# Antibody Fv design against a Campylobacterales PaaI family thioesterase

The target was a PaaI family thioesterase from Campylobacterales, possibly a single domain of the full protein. The site lay toward its N-terminus and consisted mostly of helices and their flanking loops.

Target sequence: MGLKEKTHINIIELFTKLLGEKIRDFTLPPPSFEMMQCEIIDFNEAEKSLITKLPVLEQWQNPYGTMQGGMINAAIDNAVGPLSMLVAAPNMTRTIETKLIKAITMDIGFIYVKAKLAEEKKRRLTFEVEVVDENGVVYASSRVVNFIL

Starting Fv, heavy and light variable domains: VH: EVQLQESGPSLVKPSQTLSLTCSVTGDSSKIGQVSWIRKFPGNKLEYMGYIANKDYTNYHPSLKSRISITRDTSKNQYYLQLNSVTTEDTATYYCASFTGEVWGAGTTVTVSS VL: DIVLTQSPATLSVTPGDSVSLSCRASQSILNMLHWYQQKSHESPRLLIKYASESVSGIPSRFSGSGSGTDFTLSINSVETEDFGMYFCQQTLYEPKTFGGGTKLEIK

Predicted starting complex, target first:
């Protein structure tokens, strides 16, 4: 699999081609993406899929020492957001439905968010997302629905 | 029309810090993100890093521990600082717009004892 | 790091010849490949962006093609001012990298 060894994709360059001169009107990397230290490590245009990598940070832990569910959703949306901008017309998140399967603890080091566009029907975009460790063990799965503006 | 010009010392001793300034003149509103690139003897180009909006920076991994790119928007200047230089840092240094459409003239820096 | 391999290392031609310069990437970089020219004692000059897009102020005799891993810069009817170094650069993956260059020289 080799998720740990993937090279970083330059998010600013990727969006410069898409946005042209309008890129000056955007804050890139997005502040939430930067705050979570996300890095894009894979983008497959044909499969409409994207993988982000981010560390498991202390400030995101609940009192039990596991990543708070709300922070897991933020990581998920920080993968869907960039993907949706690359593969669809301007759109907004409508729902995020997440199953928390295994606790995410700091000893994991890094998590990987694997997002793909599963369905586009008129103005509705449905993304399927998995949150995994470097070995592909699934910690969360999510179905995200965005609507084209 | 916009121009970029590098300035700084042409000679730096090993273990010292190399400091360069990139000055932007003309229509500076068209320059918001600046890159630093260097050319080694033998014509090898290396992309050192850039500074973007909100002072976001990105650096070549091999330089990350000793490089700093900053700016002063009130002066239309961008700065490169490279700590702990060795003779292997001898190169011509360029600043350029992020897209590579505008380049400074370059400044040659020799690192020698 | 993405390695860009340029060939040939040196290309000797007579003005008026048409030539092609090759750049091959170690993995797919989509079309995020750019071509630069650098003449003696000058700064690099962007010739072609995104593999095949023209750049304002660049003569039409320069054109680019390719995608994925194999890219070509073509110069139709080389002029005396075209002699110098040519570099490709990829910008998809960090760190951004340049090829080793092709020297275009007079025969």
């Amino acid at each position: 699999m080799g998720l740990k060894e993937k090279t970083h994709i330059n998010i600013i360059e990727l969006f410069t081609k898409l946005l042209g001169e309008k890129i000056r009107d955007f804050t890139l990397p997005p502040p939430s993406f930067e705050m979570m230290q996300c890095e894009i490590i894979d983008f497959n245009e044909a499969e409409k899929s994207l993988i982000t990598k981010l560390p498991v940070l202390e400030q995101w832990q609940n009192p039990y020492g596991t990543m708070q569910g709300g922070m897991i959703n933020a990581a998920i949306d920080n993968a869907v957001g960039p993907l949706s901008m690359l593969v669809a017309a301007p759109n907004m998140t409508r729902t995020i439905e997440t199953k928390l399967i295994k606790a995410i603890t700091m000893d994991i080091g890094f998590i990987y968010v694997k997002a793909k566009l599963a369905e586009e029907k008129k103005r509705r975009l449905t993304f399927e997302v998995e949150v995994v460790d470097e070995n592909g063990v699934v910690y969360a799965s999510s179905r995200v629905v965005n609507f084209i503006l | 029309e916009v121009q970029l010009q590098e300035s700084g010392p042409s000679l730096v001793k090993p273990s010292q810090t190399l400091s360069l300034t990139c000055s932007v003149t003309g229509d500076s509103s068209k320059i918001g993100q600046v890159s630093w690139i260097r050319k080694f003897p033998g014509n090898k180009l290396e992309y050192m890093g850039y500074i973007a909006n909100k002072d976001y920076t990105n650096y070549h991994p091999s330089l990350k521990s000793r490089i700093s790119i900053t700016r002063d928007t009130s002066k239309n200047q961008y700065y490169l600082q490279l700590n702990s230089v060795t003779t292997e840092d001898t190169a011509t240094y360029y600043c350029a717009s992020f897209t590579g459409e505008v380049w400074g003239a370059g400044t040659t820096v020799t690192v020698s004892s | 790091d993405i390695v860009l391999t340029q060939s040939p290392a040196t290309l000797s031609v007579t003005p008026g010849d048409s030539v092609s310069l090759s750049c091959r990437a170690s993995q797919s970089i989509l079309n995020m490949l750019h071509w630069y020219q650098q003449k003696s004692h000058e700064s690099p000059r962007l010739l072609i962006k995104y593999a095949s897009e023209s750049v304002s102020g660049i003569p039409s005799r320069f054109s680019g093609s390719g995608s994925g891993t194999d890219f070509t810069l073509s110069i139709n009817s080389v002029e005396t001012e075209d002699f110098g170094m040519y570099f490709c650069q990829q910008t998809l993956y960090e760190p951004k990298t340049f090829g080793g260059g092709t020297k275009l020289e007079i025969k």

Numbering is sequential along each chain and follows no antibody scheme. All structures and binding effects were model predictions, and experiments might show something different.

In the starting model, light CDR-L3 ran along target T7 to N10, several side chains from both chains gathered around target I12, E13 and K17, and the heavy chain reached target R24, P29 and E34. A script chose the edits. Each variant was built on and compared with the best design so far, called the working design.

## 1. Light Y50N + light T91L

Light Y50 in CDR-L2 rested against target K17, while light T91 in CDR-L3 touched target E13 and hydrogen-bonded to it. Our calculations indicated that the pair of edits was roughly neutral toward complex formation, and it was not kept.

Light N50 only grazed K17, and light L91 stayed against E13 without the hydrogen bond. Neither original interaction seemed essential, although opposing effects of the two edits could have cancelled.

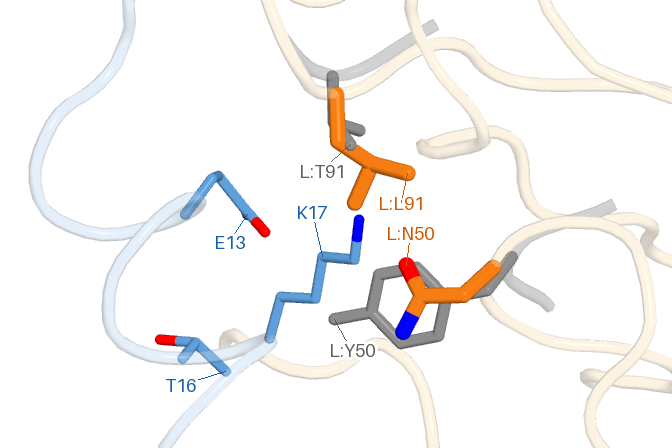
Light Y50N + light T91L beside target E13, T16 and K17, with old side chains in gray, new ones in orange and target residues in blue. The close-ups each come from a single predicted structure, whose polar contacts are dashed; the text goes by what most predictions agree on, which may be fewer bonds.

## 2. Light E94D

Light E94 in CDR-L3 lay against target N10 and shared a backbone-to-backbone hydrogen bond with target H8. With E94D in place, the target was predicted to be engaged better, and this variant became the working design.

Light D94 kept both contacts and added a hydrogen bond to N10, while light T91 lost its bond to target E13. Aspartate carries the same charge on a shorter side chain, which may have fitted more comfortably where the two backbones ran together.

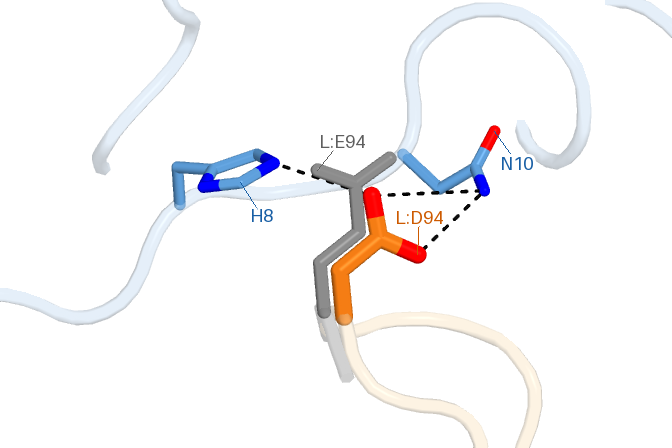
Light E94D with target H8 and N10.

## 3. Light D94N

Light D94, hydrogen-bonded to target H8 and N10, was exchanged for its neutral amide counterpart. The D94N variant was predicted to bind far less tightly than the working design and was dropped.

No reliable model of the complex emerged, so its contacts could not be read. Asparagine is nearly the same shape as aspartate, which suggested that the negative charge, or the carboxylate's pattern of hydrogen-bond acceptors, mattered here.

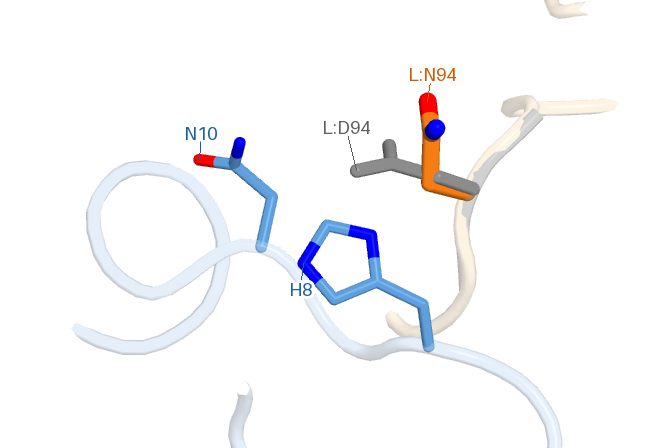
Light D94N with target H8 and N10.

## 4. Heavy Y56L

Heavy Y56 in CDR-H2 spanned target I12, P29 and E34. Our calculations indicated that Y56L strongly disfavored complex formation, so tyrosine stayed.

The variant could not be placed on the target with confidence. Leucine may have suited this partly polar patch poorly, given its shape and lack of a hydroxyl, but there were no contacts to confirm that.

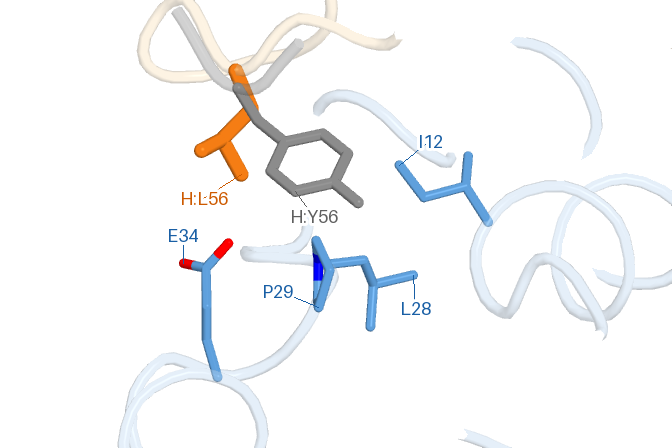
Heavy Y56L with target I12, L28, P29 and E34.

## 5. Heavy S29Y

Heavy S29 in CDR-H1 hydrogen-bonded to target R24 through its own backbone. With S29Y in place, the modelled target was engaged about as well as before, and the working design was unchanged.

Heavy Y29 only brushed R24, and the bond was gone. The ring apparently found no useful surface, and the bond itself probably contributed little.

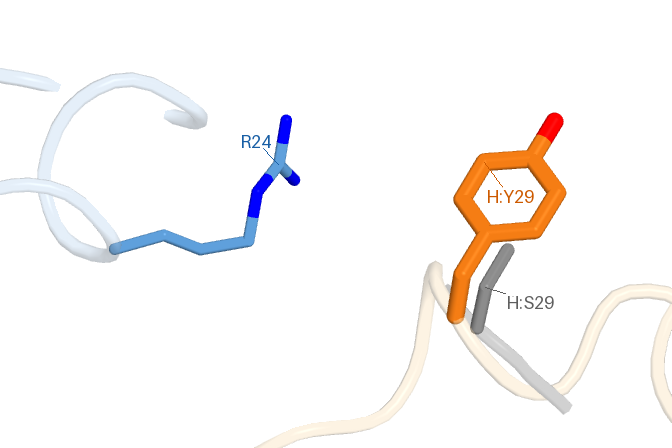
Heavy S29Y with target R24.

## 6. Light K96Y

Light K96 in CDR-L3 lay against target E13 and formed a salt bridge with it. The K96Y variant was predicted to bind much less tightly than the working design and was discarded.

The calculation gave no trustworthy binding arrangement. Besides removing the charge, the edit put a rigid ring where several side chains already converged on E13, so crowding was a plausible cause.

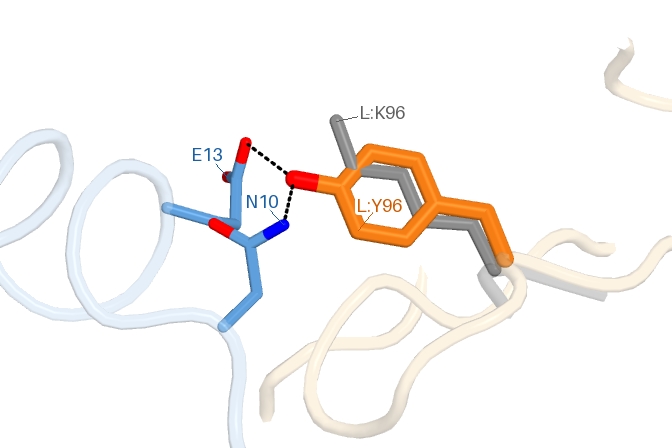
Light K96Y with target N10 and E13.

## 7. Light K96N

The same light K96, still paired with target E13, was changed to asparagine. Our calculations indicated that K96N was about neutral toward complex formation, and lysine was retained.

Light N96 made a hydrogen bond to E13 in place of the salt bridge. A positive charge therefore seemed dispensable if a compact polar partner remained, which supported bulk as the trouble with tyrosine.

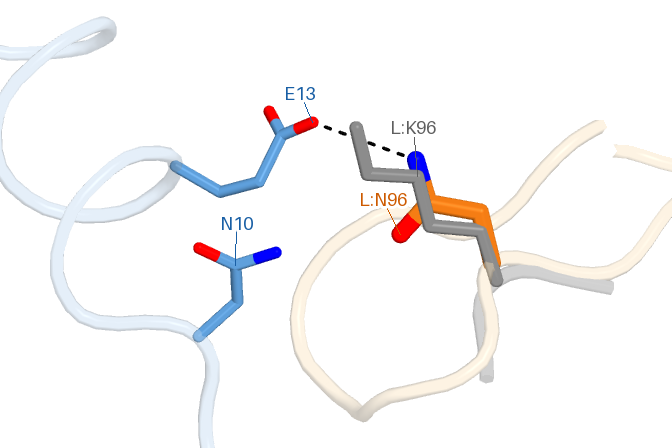
Light K96N with target N10 and E13.

## 8. Heavy I31T + heavy Y56T

Heavy I31 in CDR-H1 made only glancing contact with target R24, while heavy Y56 covered target I12, P29 and E34. With both threonines in place, predicted engagement was about the same as for the working design, and neither edit was carried forward.

Heavy T31 still just reached R24, heavy T56 held only P29, and light L30 lost contact with target F43. The ring at heavy 56 was thus not required, at least alongside I31T. Threonine's small size or hydroxyl may have set it apart from leucine, though the contacts did not settle this.

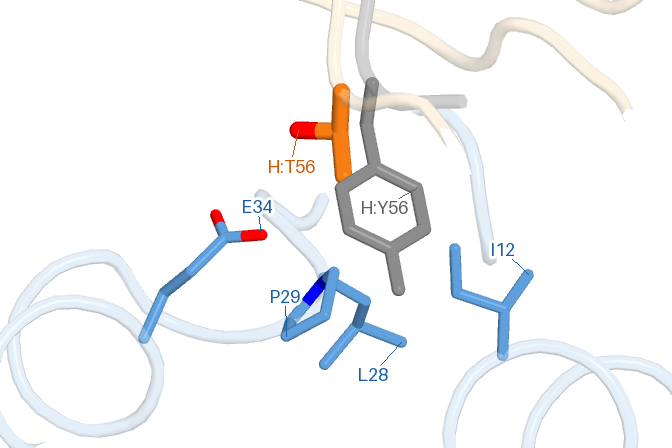
Heavy Y56T with target I12, L28, P29 and E34.

## 9. Light M32A

Light M32 in CDR-L1 sat against target E13 and K17, one helical turn apart. The M32A variant was computed to bind far less tightly than the working design and was set aside.

No dependable pose was found. Alanine was probably too short to cover the aliphatic stems of these charged residues, which would leave a gap in the middle of the interface.

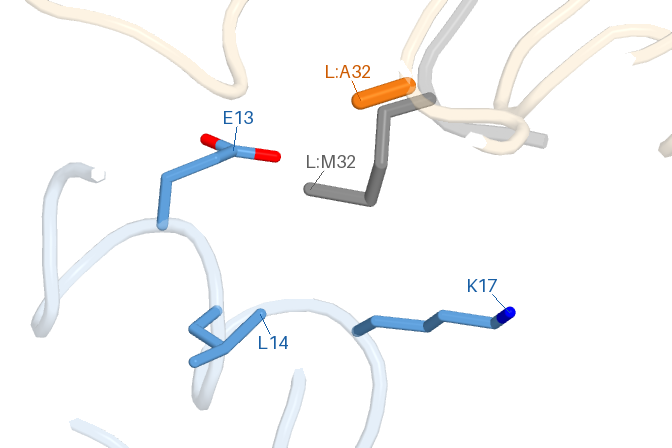
Light M32A with target E13, L14 and K17.

## 10. Heavy N53A

Heavy N53 in CDR-H2 hydrogen-bonded to the backbone of target F26. Our calculations indicated that N53A made little difference to complex formation, and it was not adopted.

Heavy A53 had no consistent contact with the target. The bond from heavy S29 to target R24 also disappeared, as did the contact between light L92 and target L14. That these losses were tolerated suggested they carried little of the interface.

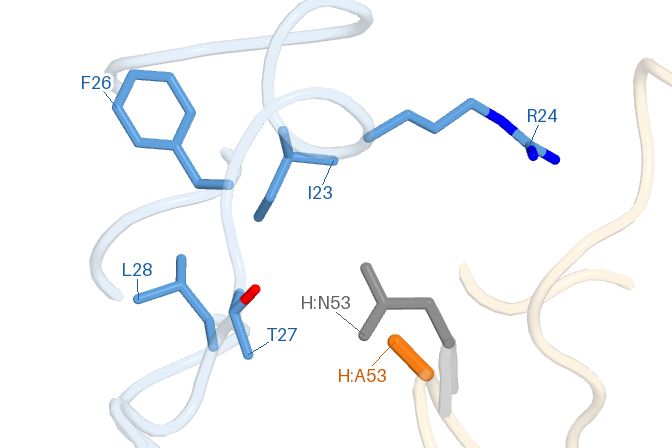
Heavy N53A with target I23, R24, F26, T27 and L28.

## 11. Heavy I31V + heavy F98P

Heavy I31 skimmed target R24, whereas heavy F98 in CDR-H3 pressed against target I12, E13 and T16. With I31V + F98P in place, the target was predicted to be engaged far worse, and the working design stood.

The model did not settle on a credible complex. F98P was the likelier cause, since it removed a central ring and restricted the loop backbone, but neither edit was tested alone.

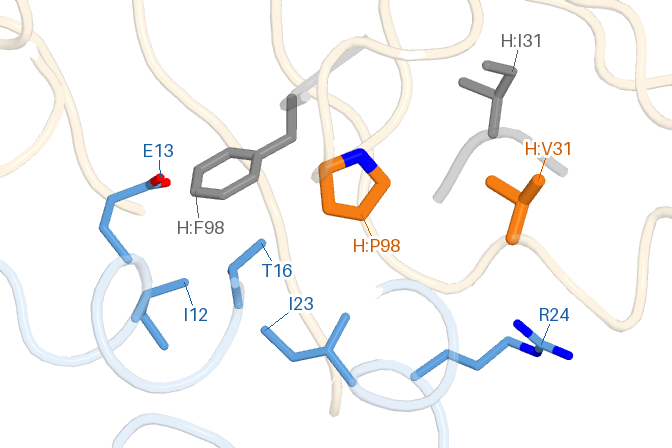
Heavy I31V + heavy F98P with target I12, E13, T16, I23 and R24.

## 12. Light L30I + light D94Y

Light L30 in CDR-L1 touched target F43, and light D94 bonded to target H8 and N10. The L30I + D94Y variant was predicted to bind much less tightly than the working design and was not kept.

Its placement was too uncertain to assign contacts. Replacing the small acid with a large neutral ring was a plausible cause, in line with D94N, although the changed branching at light 30 could also have contributed.

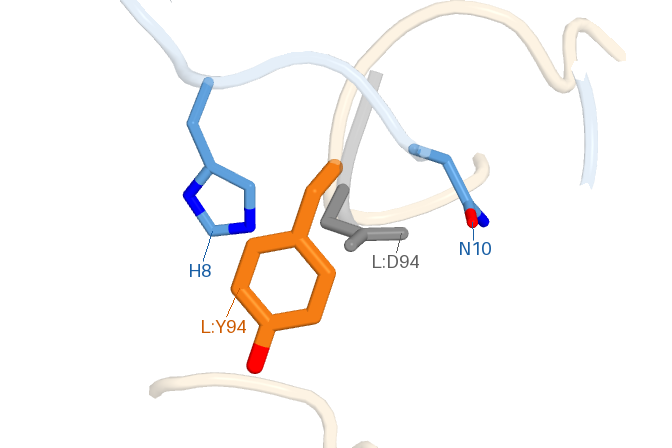
Light D94Y with target H8 and N10.

## 13. Heavy N53Q + light T91V

Heavy N53 bonded to the backbone of target F26, and light T91 lay against target E13. Our calculations indicated that N53Q + T91V favored complex formation, and both edits entered the working design.

Heavy Q53 lightly touched target F26, T27 and L28, and light V91 remained against E13. Heavy K54 gained contact with T27, while light L30 left target F43. Valine may have suited a position where threonine no longer made a hydrogen bond, or glutamine may have shifted CDR-H2 toward T27. The two effects could not be separated.

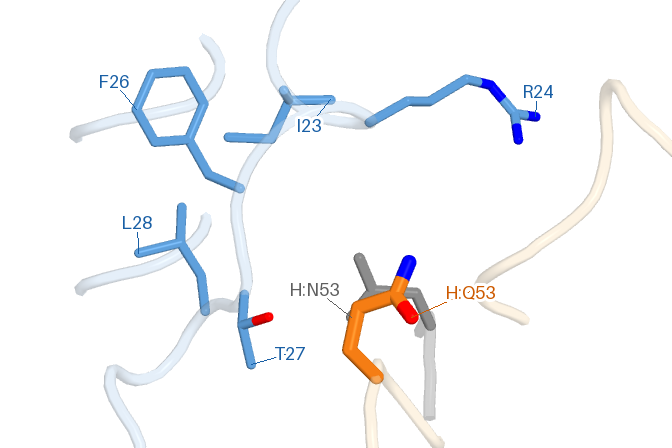
Heavy N53Q with target I23, R24, F26, T27 and L28.

## 14. Light D94E

Light D94, still bonded to target H8 and N10, was returned to the starting glutamate. With D94E in place, the modelled target was engaged worse than by the working design, so aspartate stayed.

Light E94 made the same contacts, including the hydrogen bond to N10, so that bond alone could not explain the preference for aspartate. The longer, more flexible side chain may have been more costly to hold in position.

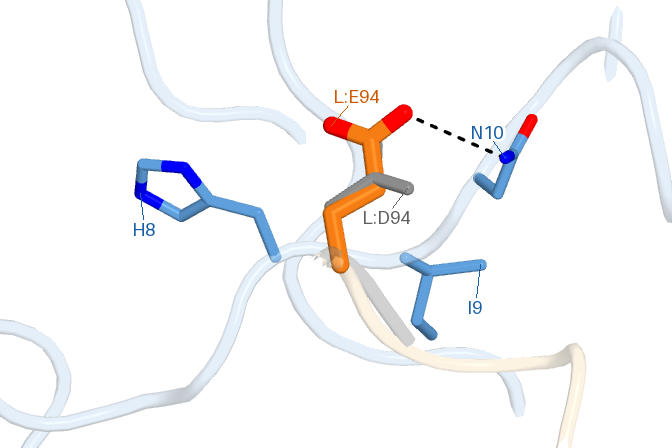
Light D94E with target H8, I9 and N10.

## 15. Heavy Y50L

Heavy Y50 in CDR-H2 leaned on target I12. The Y50L variant was predicted to bind about as tightly as the working design, which was left as it was.

Heavy L50 scarcely reached I12, while heavy F98 regained contact with target T16. With heavy Y56 and F98 also around I12, this ring may have been partly redundant.

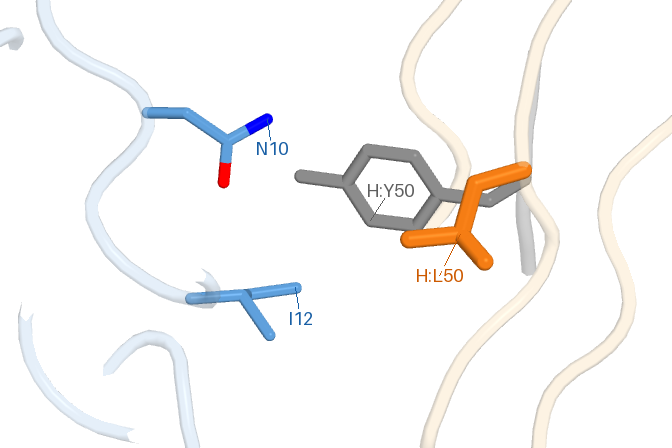
Heavy Y50L with target N10 and I12.

## 16. Light M32F

Light M32 bridged target E13 and K17. Our calculations indicated that M32F favored complex formation, and the variant became the working design.

Light F32 kept both contacts and also reached target L14. Light L30 came against target F43 and E45, while light K96 lost its packing against E13 but kept the salt bridge. Together with the alanine result, this suggested that this face of the helix rewarded broad hydrophobic coverage.

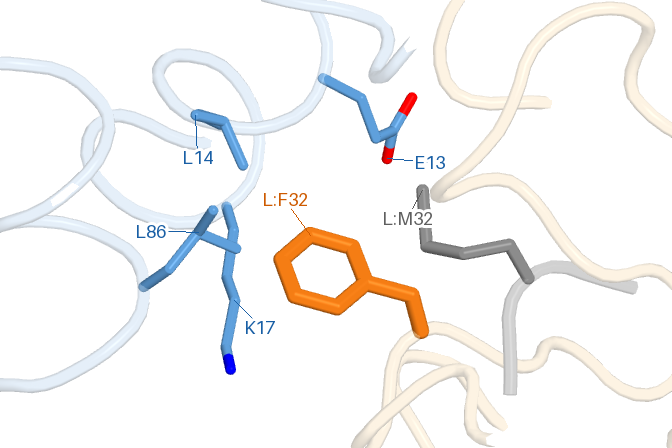
Light M32F with target E13, L14, K17 and L86.

## 17. Light Y50P

Light Y50 now lay along target K17 and hydrogen-bonded to both its backbone and target E13. With Y50P in place, the target was predicted to be engaged worse, and the edit was not kept.

The Fv adopted a different pose, with light P50 against target E134 and N135, outside the original site. Because asparagine had been tolerated here in variant 1, proline's backbone constraint may have been responsible, though tyrosine had also acquired hydrogen bonds since then.

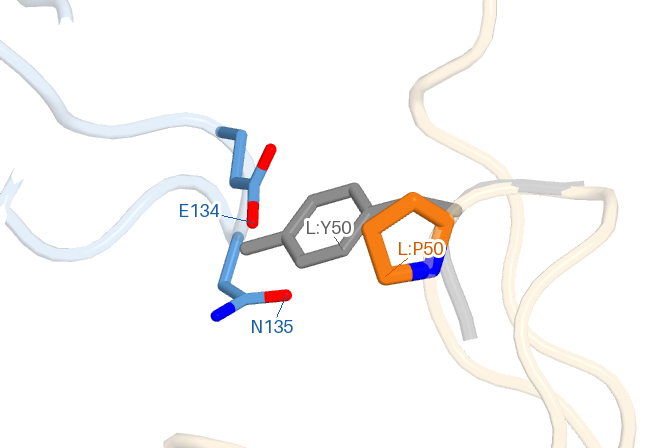
Light Y50P with target E134 and N135, shown with the earlier binder laid onto the variant's pose.

## Final design

The best design overall was variant 16, which carried heavy N53Q + light M32F + light T91V + light E94D. It was predicted to bind far better than the starting Fv, and confidence in its modelled interface was moderate.

Final sequence: VH: EVQLQESGPSLVKPSQTLSLTCSVTGDSSKIGQVSWIRKFPGNKLEYMGYIAQKDYTNYHPSLKSRISITRDTSKNQYYLQLNSVTTEDTATYYCASFTGEVWGAGTTVTVSS VL: DIVLTQSPATLSVTPGDSVSLSCRASQSILNFLHWYQQKSHESPRLLIKYASESVSGIPSRFSGSGSGTDFTLSINSVETEDFGMYFCQQVLYDPKTFGGGTKLEIK

In the final model, heavy Q53 hydrogen-bonded to the backbone of target F26 and rested on target T27, and light S28 bonded to target E45. Heavy E101 sat near target E21, a possible charge repulsion that no variant tested.

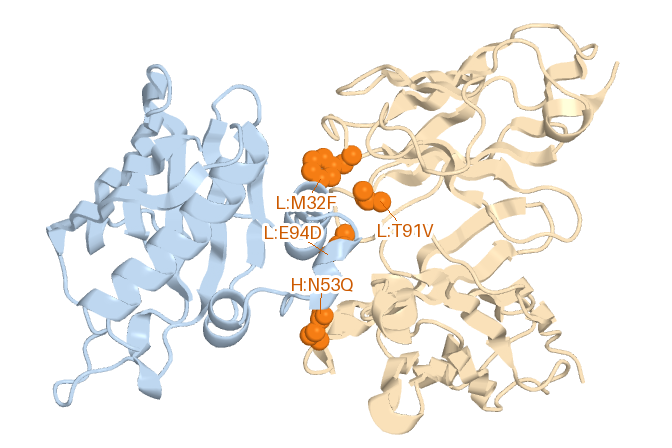
The whole final complex, with the target in pale blue, the binder in pale orange and side chains that differ from the start as orange spheres.

## What the predictions favored

The predictions favored a binder that covered the target helix from I12 to K17 with large hydrophobic side chains. At light 32, phenylalanine was preferred to methionine, and both far exceeded alanine. Heavy F98 probably served a similar role, although it was changed only in a pair. Target E13 accepted either lysine or asparagine at light 96 as a polar partner.

Along target H8 to N10, the models paired the backbones of light L92 and D94 with the target's own and favored a short acid at light 94. Glutamate was worse there, and asparagine far worse. Heavy Q53 and light V91 were favored together, while heavy 29, 50 and 53 each tolerated a loss of contact.

The edits to avoid, by these predictions, were those that shrank light 32 to alanine, neutralized or lengthened light 94, put tyrosine at light 96 or leucine at heavy 56, or introduced proline at light 50 and probably at heavy 98.